The starting design is a 65-residue minibinder that lays its second helix across the strands of small ribosomal subunit protein bS6. All structures and changes in binding here come from prediction, not experiment.

Target sequence: MKKYESIFILDERQVDDQGKAFAEEISELIKRIGGSLEETVPMGRKQFARKIEKKKSGIYYDFVFSVDEAKVKEVKDKYRLDKRVLRMQTFDYDERVKKIPANTKKLVSGEPYEQN

Starting design: QNPFGVSDEELDRILAEPKLRFLFRMIYYAVKVPKLFSPGELEMVARDFMKMVAEFRKREAAANQ

Predicted complex (target, then binder):
């Protein structure tokens, strides 16, 4: 069992009720693969600061869960081609996140990003 | 201090709130993995975190009066 954090951005045009049914599906998947869903954080709809993106907003969720390390790929693969999901990022949960990073000004400057 | 003007003691209280914790953790991941999020997304996250910190401080100030 290892602890993970998955950040999901949902297409508001593809889900109803701020994605509540989607969040229930995540809970069911985690249980089915023998894991435990420890926290669900519904952030609601967020607008991106950039004008030029094809999509200007998304529905943000944070899921914190524990599963067997061999099973985490099933979560990633399940949603890889799901049209409701604009973006999904899954991380090993870092318990040491208690200090503000030194380079946070760089984040506000709008530096591009890349997938892991 | 840090670029958000938040002490370590205050940060502990802020991270007890799930939505503030989530935004803070997004910032952490963005620093740790270069180019993880788009520029517009990072600006929104940082702005919203600071807004929610200001609201948190107002709630604490009211509760301590």
């Amino acid at each position: 069992m290892k602890k993970y954090e998955s950040i999901f951005i949902l297409d508001e045009r593809q889900v109803d009720d701020q994605g509540k049914a989607f969040a229930e599906e995540i809970s069911e998947l985690i249980k089915r693969i023998g894991g435990s869903l420890e926290e669900t954080v519904p952030m609601g709809r967020k607008q991106f600061a950039r004008k030029i993106e094809k999509k200007k907003s998304g529905i943000y969720y944070d899921f914190v869960f524990s599963v067997d390390e061999a099973k985490v790929k099933e979560v990633k693969d399940k949603y890889r081609l799901d049209k409701r999901v604009l973006r999904m990022q899954t991380f090993d949960y870092d318990e040491r996140v208690k200090k503000i990073p030194a380079n946070t000004k760089k984040l506000v400057s709008g530096e591009p990003y890349e997938q892991n | 201090q840090n670029p958000f003007g938040v002490s370590d003691e205050e940060l502990d209280r802020i991270l007890a709130e799930p939505k503030l914790r989530f935004l803070f953790r997004m910032i952490y991941y963005a620093v740790k993995v270069p180019k993880l999020f788009s520029p517009g997304e990072l600006e929104m996250v940082a702005r919203d975190f600071m807004k929610m910190v200001a609201e948190f401080r107002k709630r604490e100030a009211a509760a301590n009066q």

On that helix, binder F22 sits among target I7, V41, M43 and Y60 to D62. Binder R21, R25 and K32 form salt bridges with target E39, E5 and D94, respectively, while binder Y28 hydrogen-bonds to target D94 and binder Y29 to target E5. From helix 3, binder E41 and D48 pair with target R87 and K46. This design is the current lead, and every mutation is in the binder.

Trial 1, R21L+F37Q, is strongly disfavored by the calculation. Leucine cannot keep the salt bridge to target E39, and glutamine replaces a loop aromatic that grazed target I7 and R87. The variant cannot be placed reliably, so its new contacts are unknown.

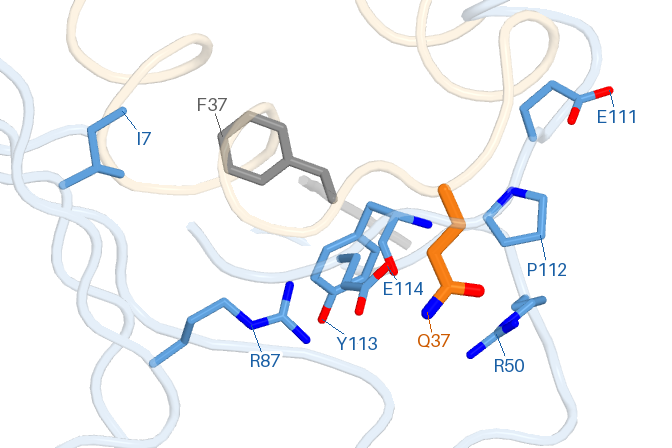
F37Q, overlaid on the earlier pose near target I7 and R87, with the old side chain gray, the new one orange and target residues blue. Each close-up shows one of several predicted models, with close polar atoms joined by dashes; a bond that most other predictions lack is treated as absent in the text.

In trial 2, R21H+K32R, the modelled interface deteriorates sharply. The original residues pair with target E39 and D94, and again no dependable pose emerges. Arginine preserves the charge at 32, so the shorter, mostly neutral H21 is the likelier cause.

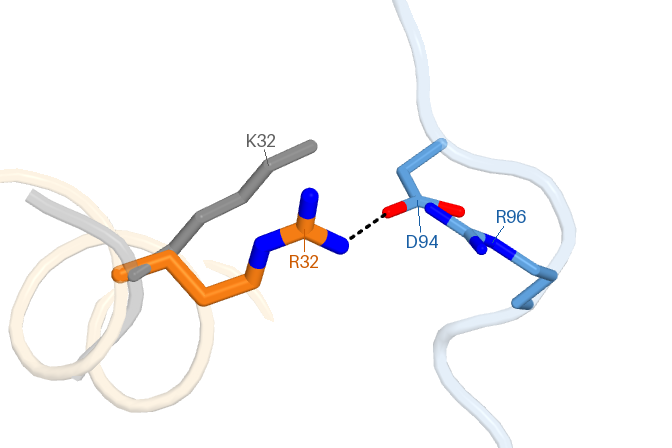
K32R beside target D94 and R96.

Trial 3, V31I+R47K, leaves predicted affinity about the same. In helix 2, I31 keeps target P101 and trades N103 and L107 for T104. In helix 3, K47 gives up only marginal contact with target Q47 and A49. Neither is kept.

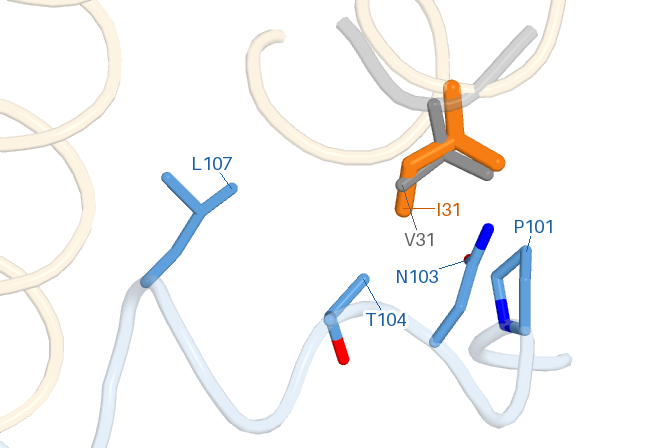
V31I among target P101, N103, T104 and L107.

With P3E+V33H in trial 4, the modelled interface improves. Near the N-terminus, E3 hydrogen-bonds to target T104, where proline offered only packing. In the loop after helix 2, H33 reaches target F91, which valine did not engage. Either could explain the gain, which comes despite binder K32 losing its salt bridge. Both enter the current lead.

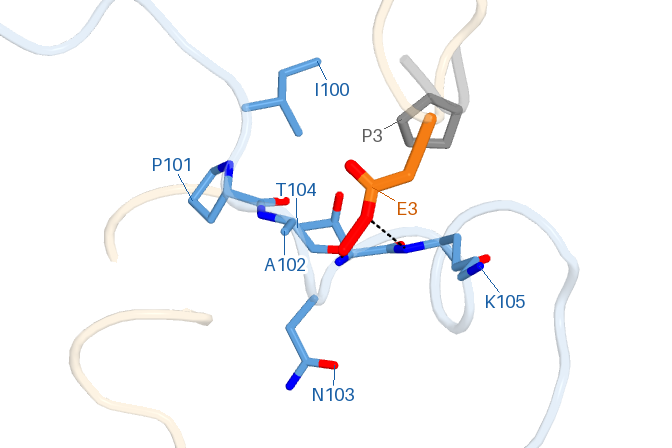
P3E along target I100 to K105.

Trial 5, F24Y+H33K, is computed to be roughly neutral. In helix 2, Y24 adds a hydrogen bond to the backbone of target K98, while K33 lets go of target F91. A gain and a loss may be cancelling, and the current lead stands.

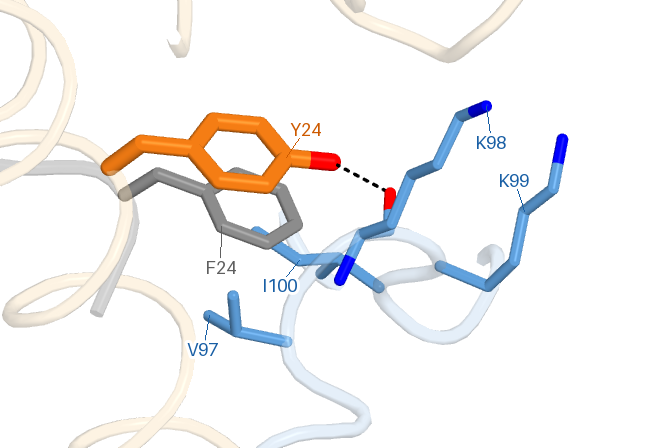
F24Y beside target V97, K98, K99 and I100.

Trial 6 brings L36N+P39V, with little change in the calculation. In the loop before helix 3, N36 keeps its backbone hydrogen bond to target Q89 but loses leucine's contact with target F91. Position 39 has no lasting contact before or after. Both mutations are dropped.

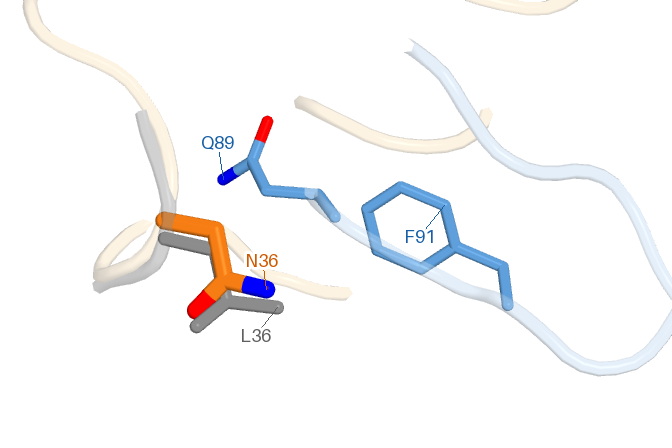
L36N near target Q89 and F91.

Trial 7, E9K+F24Y, is expected to enhance affinity. The Y24 hydroxyl again finds the backbone of target K98, and binder L11 and D12 also engage that lysine. K9, in helix 1, has no stable target contact. The difference from trial 5 could reflect retaining H33 or a longer-range effect of the charge reversal. The pair joins the current lead.

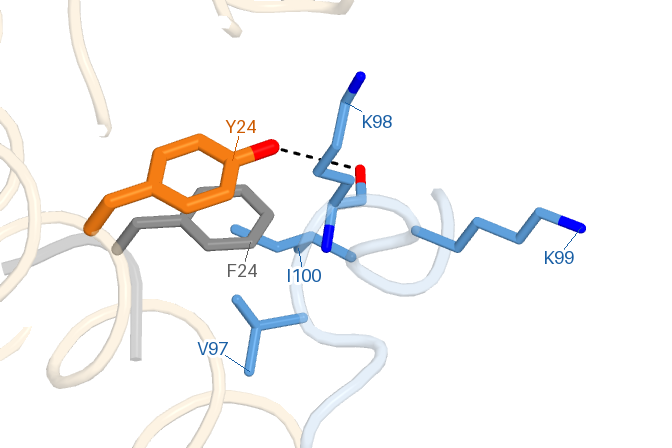
F24Y against target V97 to I100.

For trial 8, L11R+F22V is computed to be highly unfavorable. R11 in helix 1 adds a hydrogen bond to the backbone of target K98, but V22 loses target I7, Y60 and Y61. Valine is probably too small for this broad patch, and new polar contacts elsewhere do not compensate.

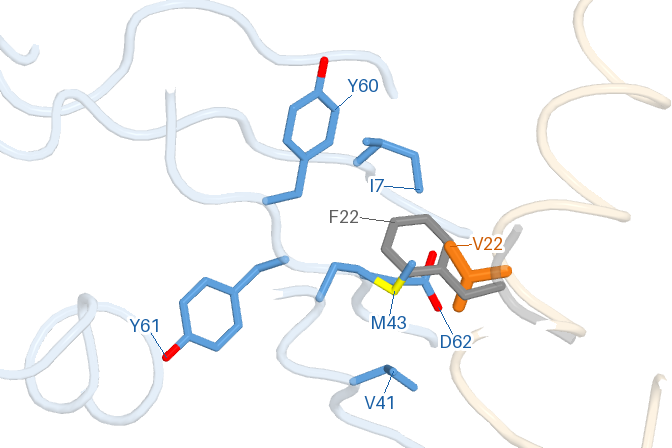
F22V among target I7, V41, M43 and Y60 to D62.

The calculation strongly disfavors trial 9, Y29N+P34T. N29 still hydrogen-bonds to target E5 and touches target F91, but no longer lies against E5 or reaches the backbone of target D92. Loop residue T34 loses proline's contacts with target Y113 and Q115. Either loss could matter.

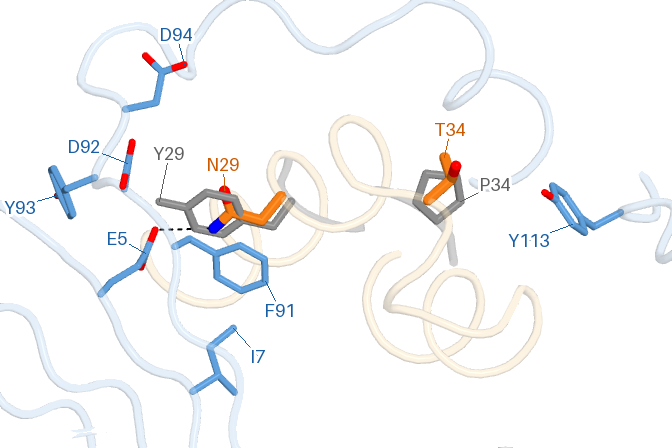
Y29N+P34T with target E5, F91, D92 and Y113.

Trial 10, H33K+L36N, is expected to reduce affinity. Both new residues still touch target F91, and the backbone hydrogen bond to target Q89 survives, so the contacts do not explain the decline.

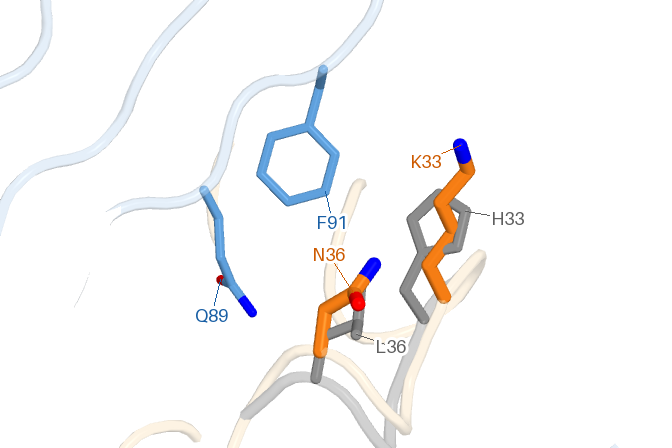
H33K+L36N beside target Q89 and F91.

In trial 11, Y29L+V31I, the modelled interface holds about level. L29 keeps target F91 but forfeits tyrosine's hydrogen bonds, and I31 keeps target P101 while losing L107 and Y113. This suggests that nonpolar bulk at 29 matters more than hydrogen bonding, although I31 could be compensating. The current lead is unchanged.

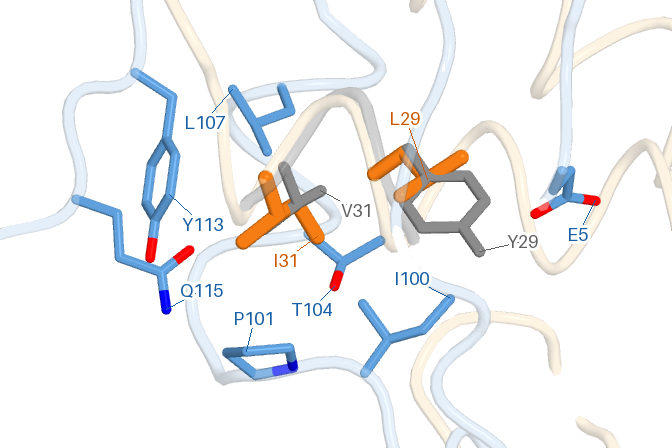
Y29L+V31I with target E5, P101, L107 and Y113.

Trial 12, Y29N+K35N, is computed to be very unfavorable. N29 behaves as in trial 9, and binder F22 again loses target V41 and Y61. Loop position 35 has no persistent contact either way, which points toward the small, polar N29 as the problem.

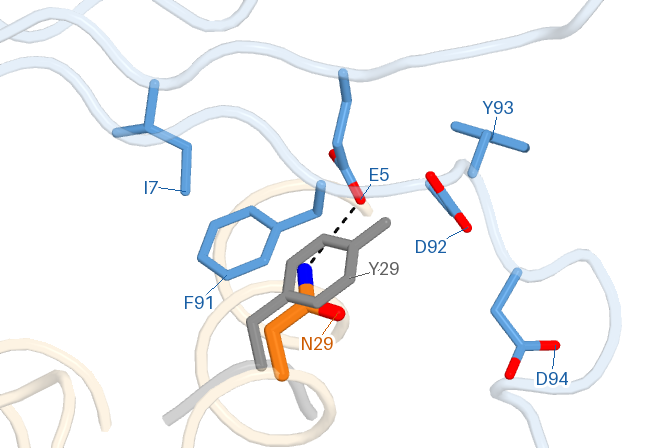
Y29N near target E5, I7 and F91 to D94.

Trial 13, V6I+A46T, is favored by the calculation. Neither I6 in the N-terminal loop nor T46 in helix 3 holds a target contact, and A46 only brushed target V108. The effect may be indirect: binder Y29 gains a hydrogen bond to the backbone of target D94, and binder V31 and S38 now meet target I100 and I52, respectively. Both mutations are carried forward.

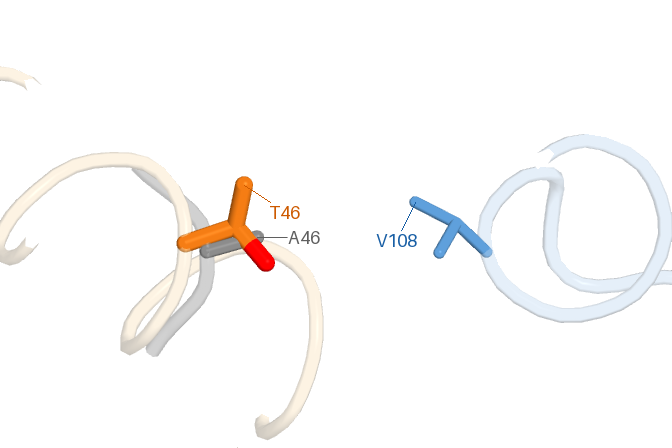
A46T near target V108.

With P18Y+Y29H in trial 14, the modelled interface deteriorates greatly. Y18, early in helix 2, touches target V41 as proline did. H29 retains target E5 and F91 but loses the backbone of target D92 and D94. Leucine was tolerated without such bonds, so histidine's polarity or the replacement of proline may matter more.

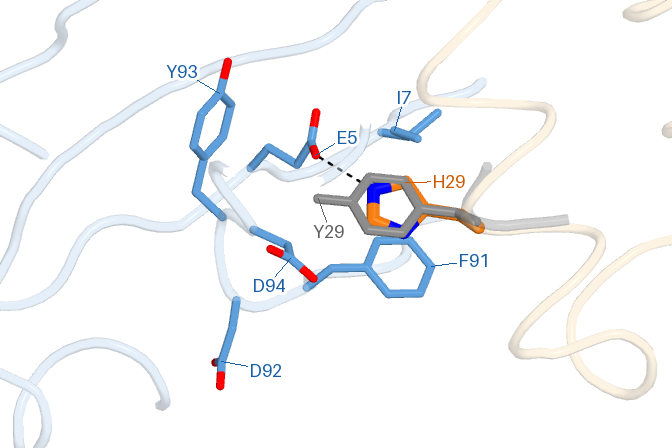
Y29H with target E5, F91, D92 and D94.

Trial 15, Y28K+P39Y, is expected to reduce affinity substantially. K28 leaves target D94 and I100 for E95 and R96, forming a salt bridge with E95, and Y39 loses proline's contact with target R50. The new charge pair apparently cannot make up for the lost packing.

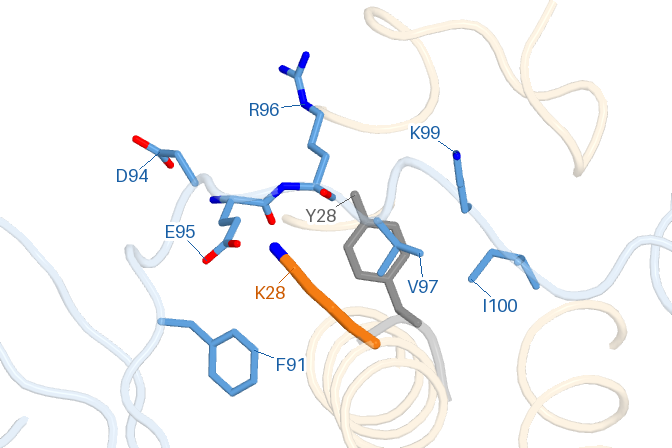
Y28K among target D94 to V97 and I100.

Trial 16, R25L+H33I, is heavily disfavored by the calculation. L25 stays against target E5 and V97 but cannot form arginine's salt bridge to E5 or its hydrogen bond to the backbone of target D94. I33 only skims target F91. Removing a positive charge from this acidic patch is a plausible cause, though not isolated.

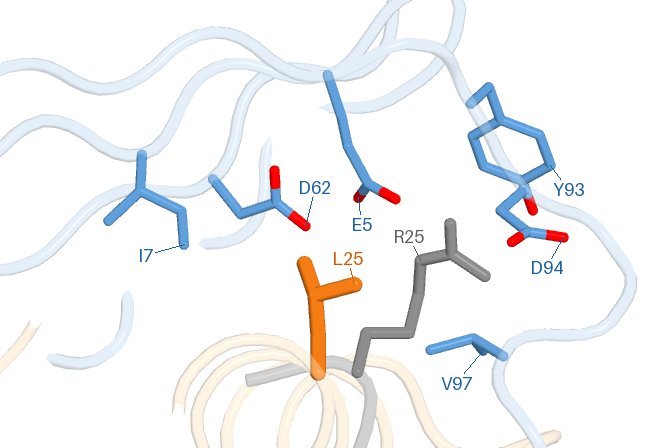
R25L with target E5, Y93, D94 and V97.

In trial 17, L36N+M50R is computed to be unfavorable. N36 keeps its backbone bond to target Q89 but loses target F91, while R50 in helix 3 gains only a glancing contact with target V108. Binder S38 and P39 also disengage, suggesting a less well seated loop.

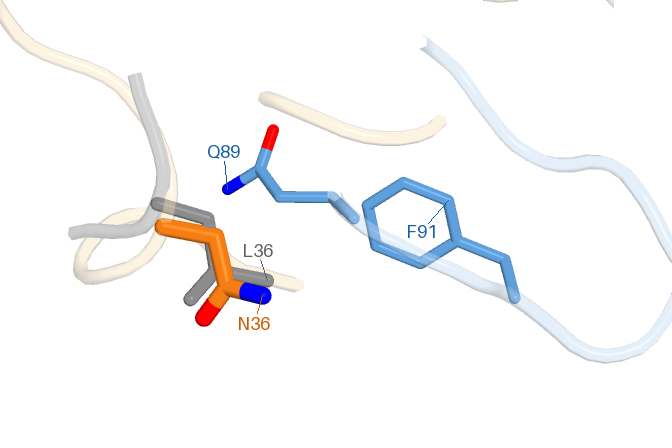
L36N beside target Q89 and F91.

Trial 18, F37Q+E43W, makes the modelled interface deteriorate severely. Q37 gives up target F91, whereas W43 in helix 3 finds target V108, E111 and P112, which glutamate did not engage. Binder S38 and P39 again lose their contacts, so disruption of the loop may outweigh the added surface.

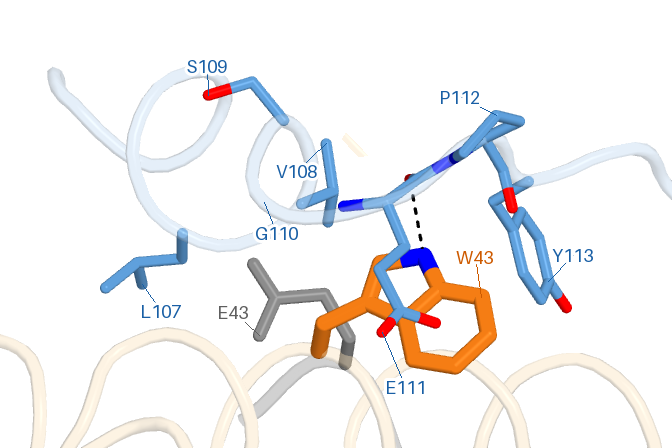
E43W near target V108, E111 and P112.

Trial 19, Y28I+E43R, is expected to reduce affinity. I28 retains target V97 and I100 but loses the hydrogen bond to target D94, and R43 scarcely reaches target V108 and G110. Preserved nonpolar contact may explain the milder decline than in trial 15, though the accompanying mutations differ.

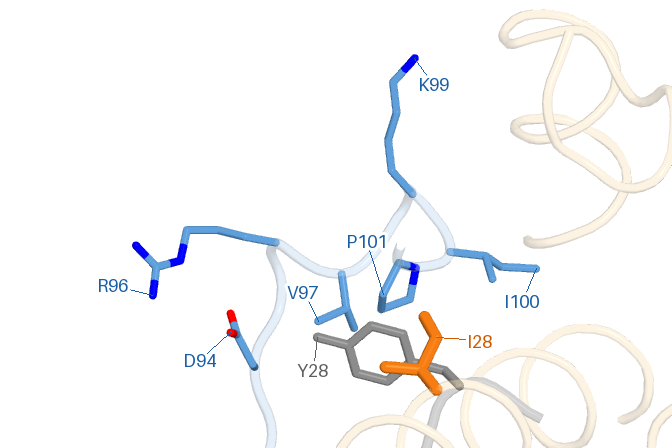
Y28I with target D94, V97 and I100.

The best design overall comes from trial 13 and carries P3E+V6I+E9K+F24Y+V33H+A46T. The calculation favors it over the start by a wide margin and predicts its interface confidently.

Final design: QNEFGISDKELDRILAEPKLRFLYRMIYYAVKHPKLFSPGELEMVTRDFMKMVAEFRKREAAANQ

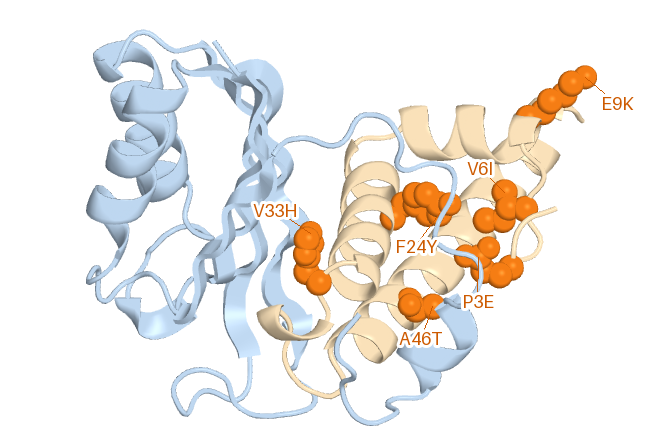
The final complex, with the target pale blue, the binder pale orange and side chains that differ from the start as orange spheres.

Against this target, the predictions favor an interface carried by binder helix 2, although mutations came in pairs and individual roles are inferred. They favor a large aromatic at 22 over target I7, V41 and M43, and arginines at 21 and 25 facing target E39 and E5. Tyrosine suits 24 and 28, where it combines packing against target V97 and I100 with hydrogen bonds to the target's K98 backbone and D94, respectively. Position 29 appears to need bulk against target F91, from tyrosine or possibly leucine.

In the following loop, the predictions favor keeping binder H33, L36 and F37 around target F91. Binder E41 and D48 retain their salt bridges but are untested. The changes to avoid are shrinking 22, removing the positive charge at 21 or 25, replacing tyrosine at 28, and putting smaller polar residues at 29 or 37. New contacts elsewhere do not rescue the modelled variants that make these changes.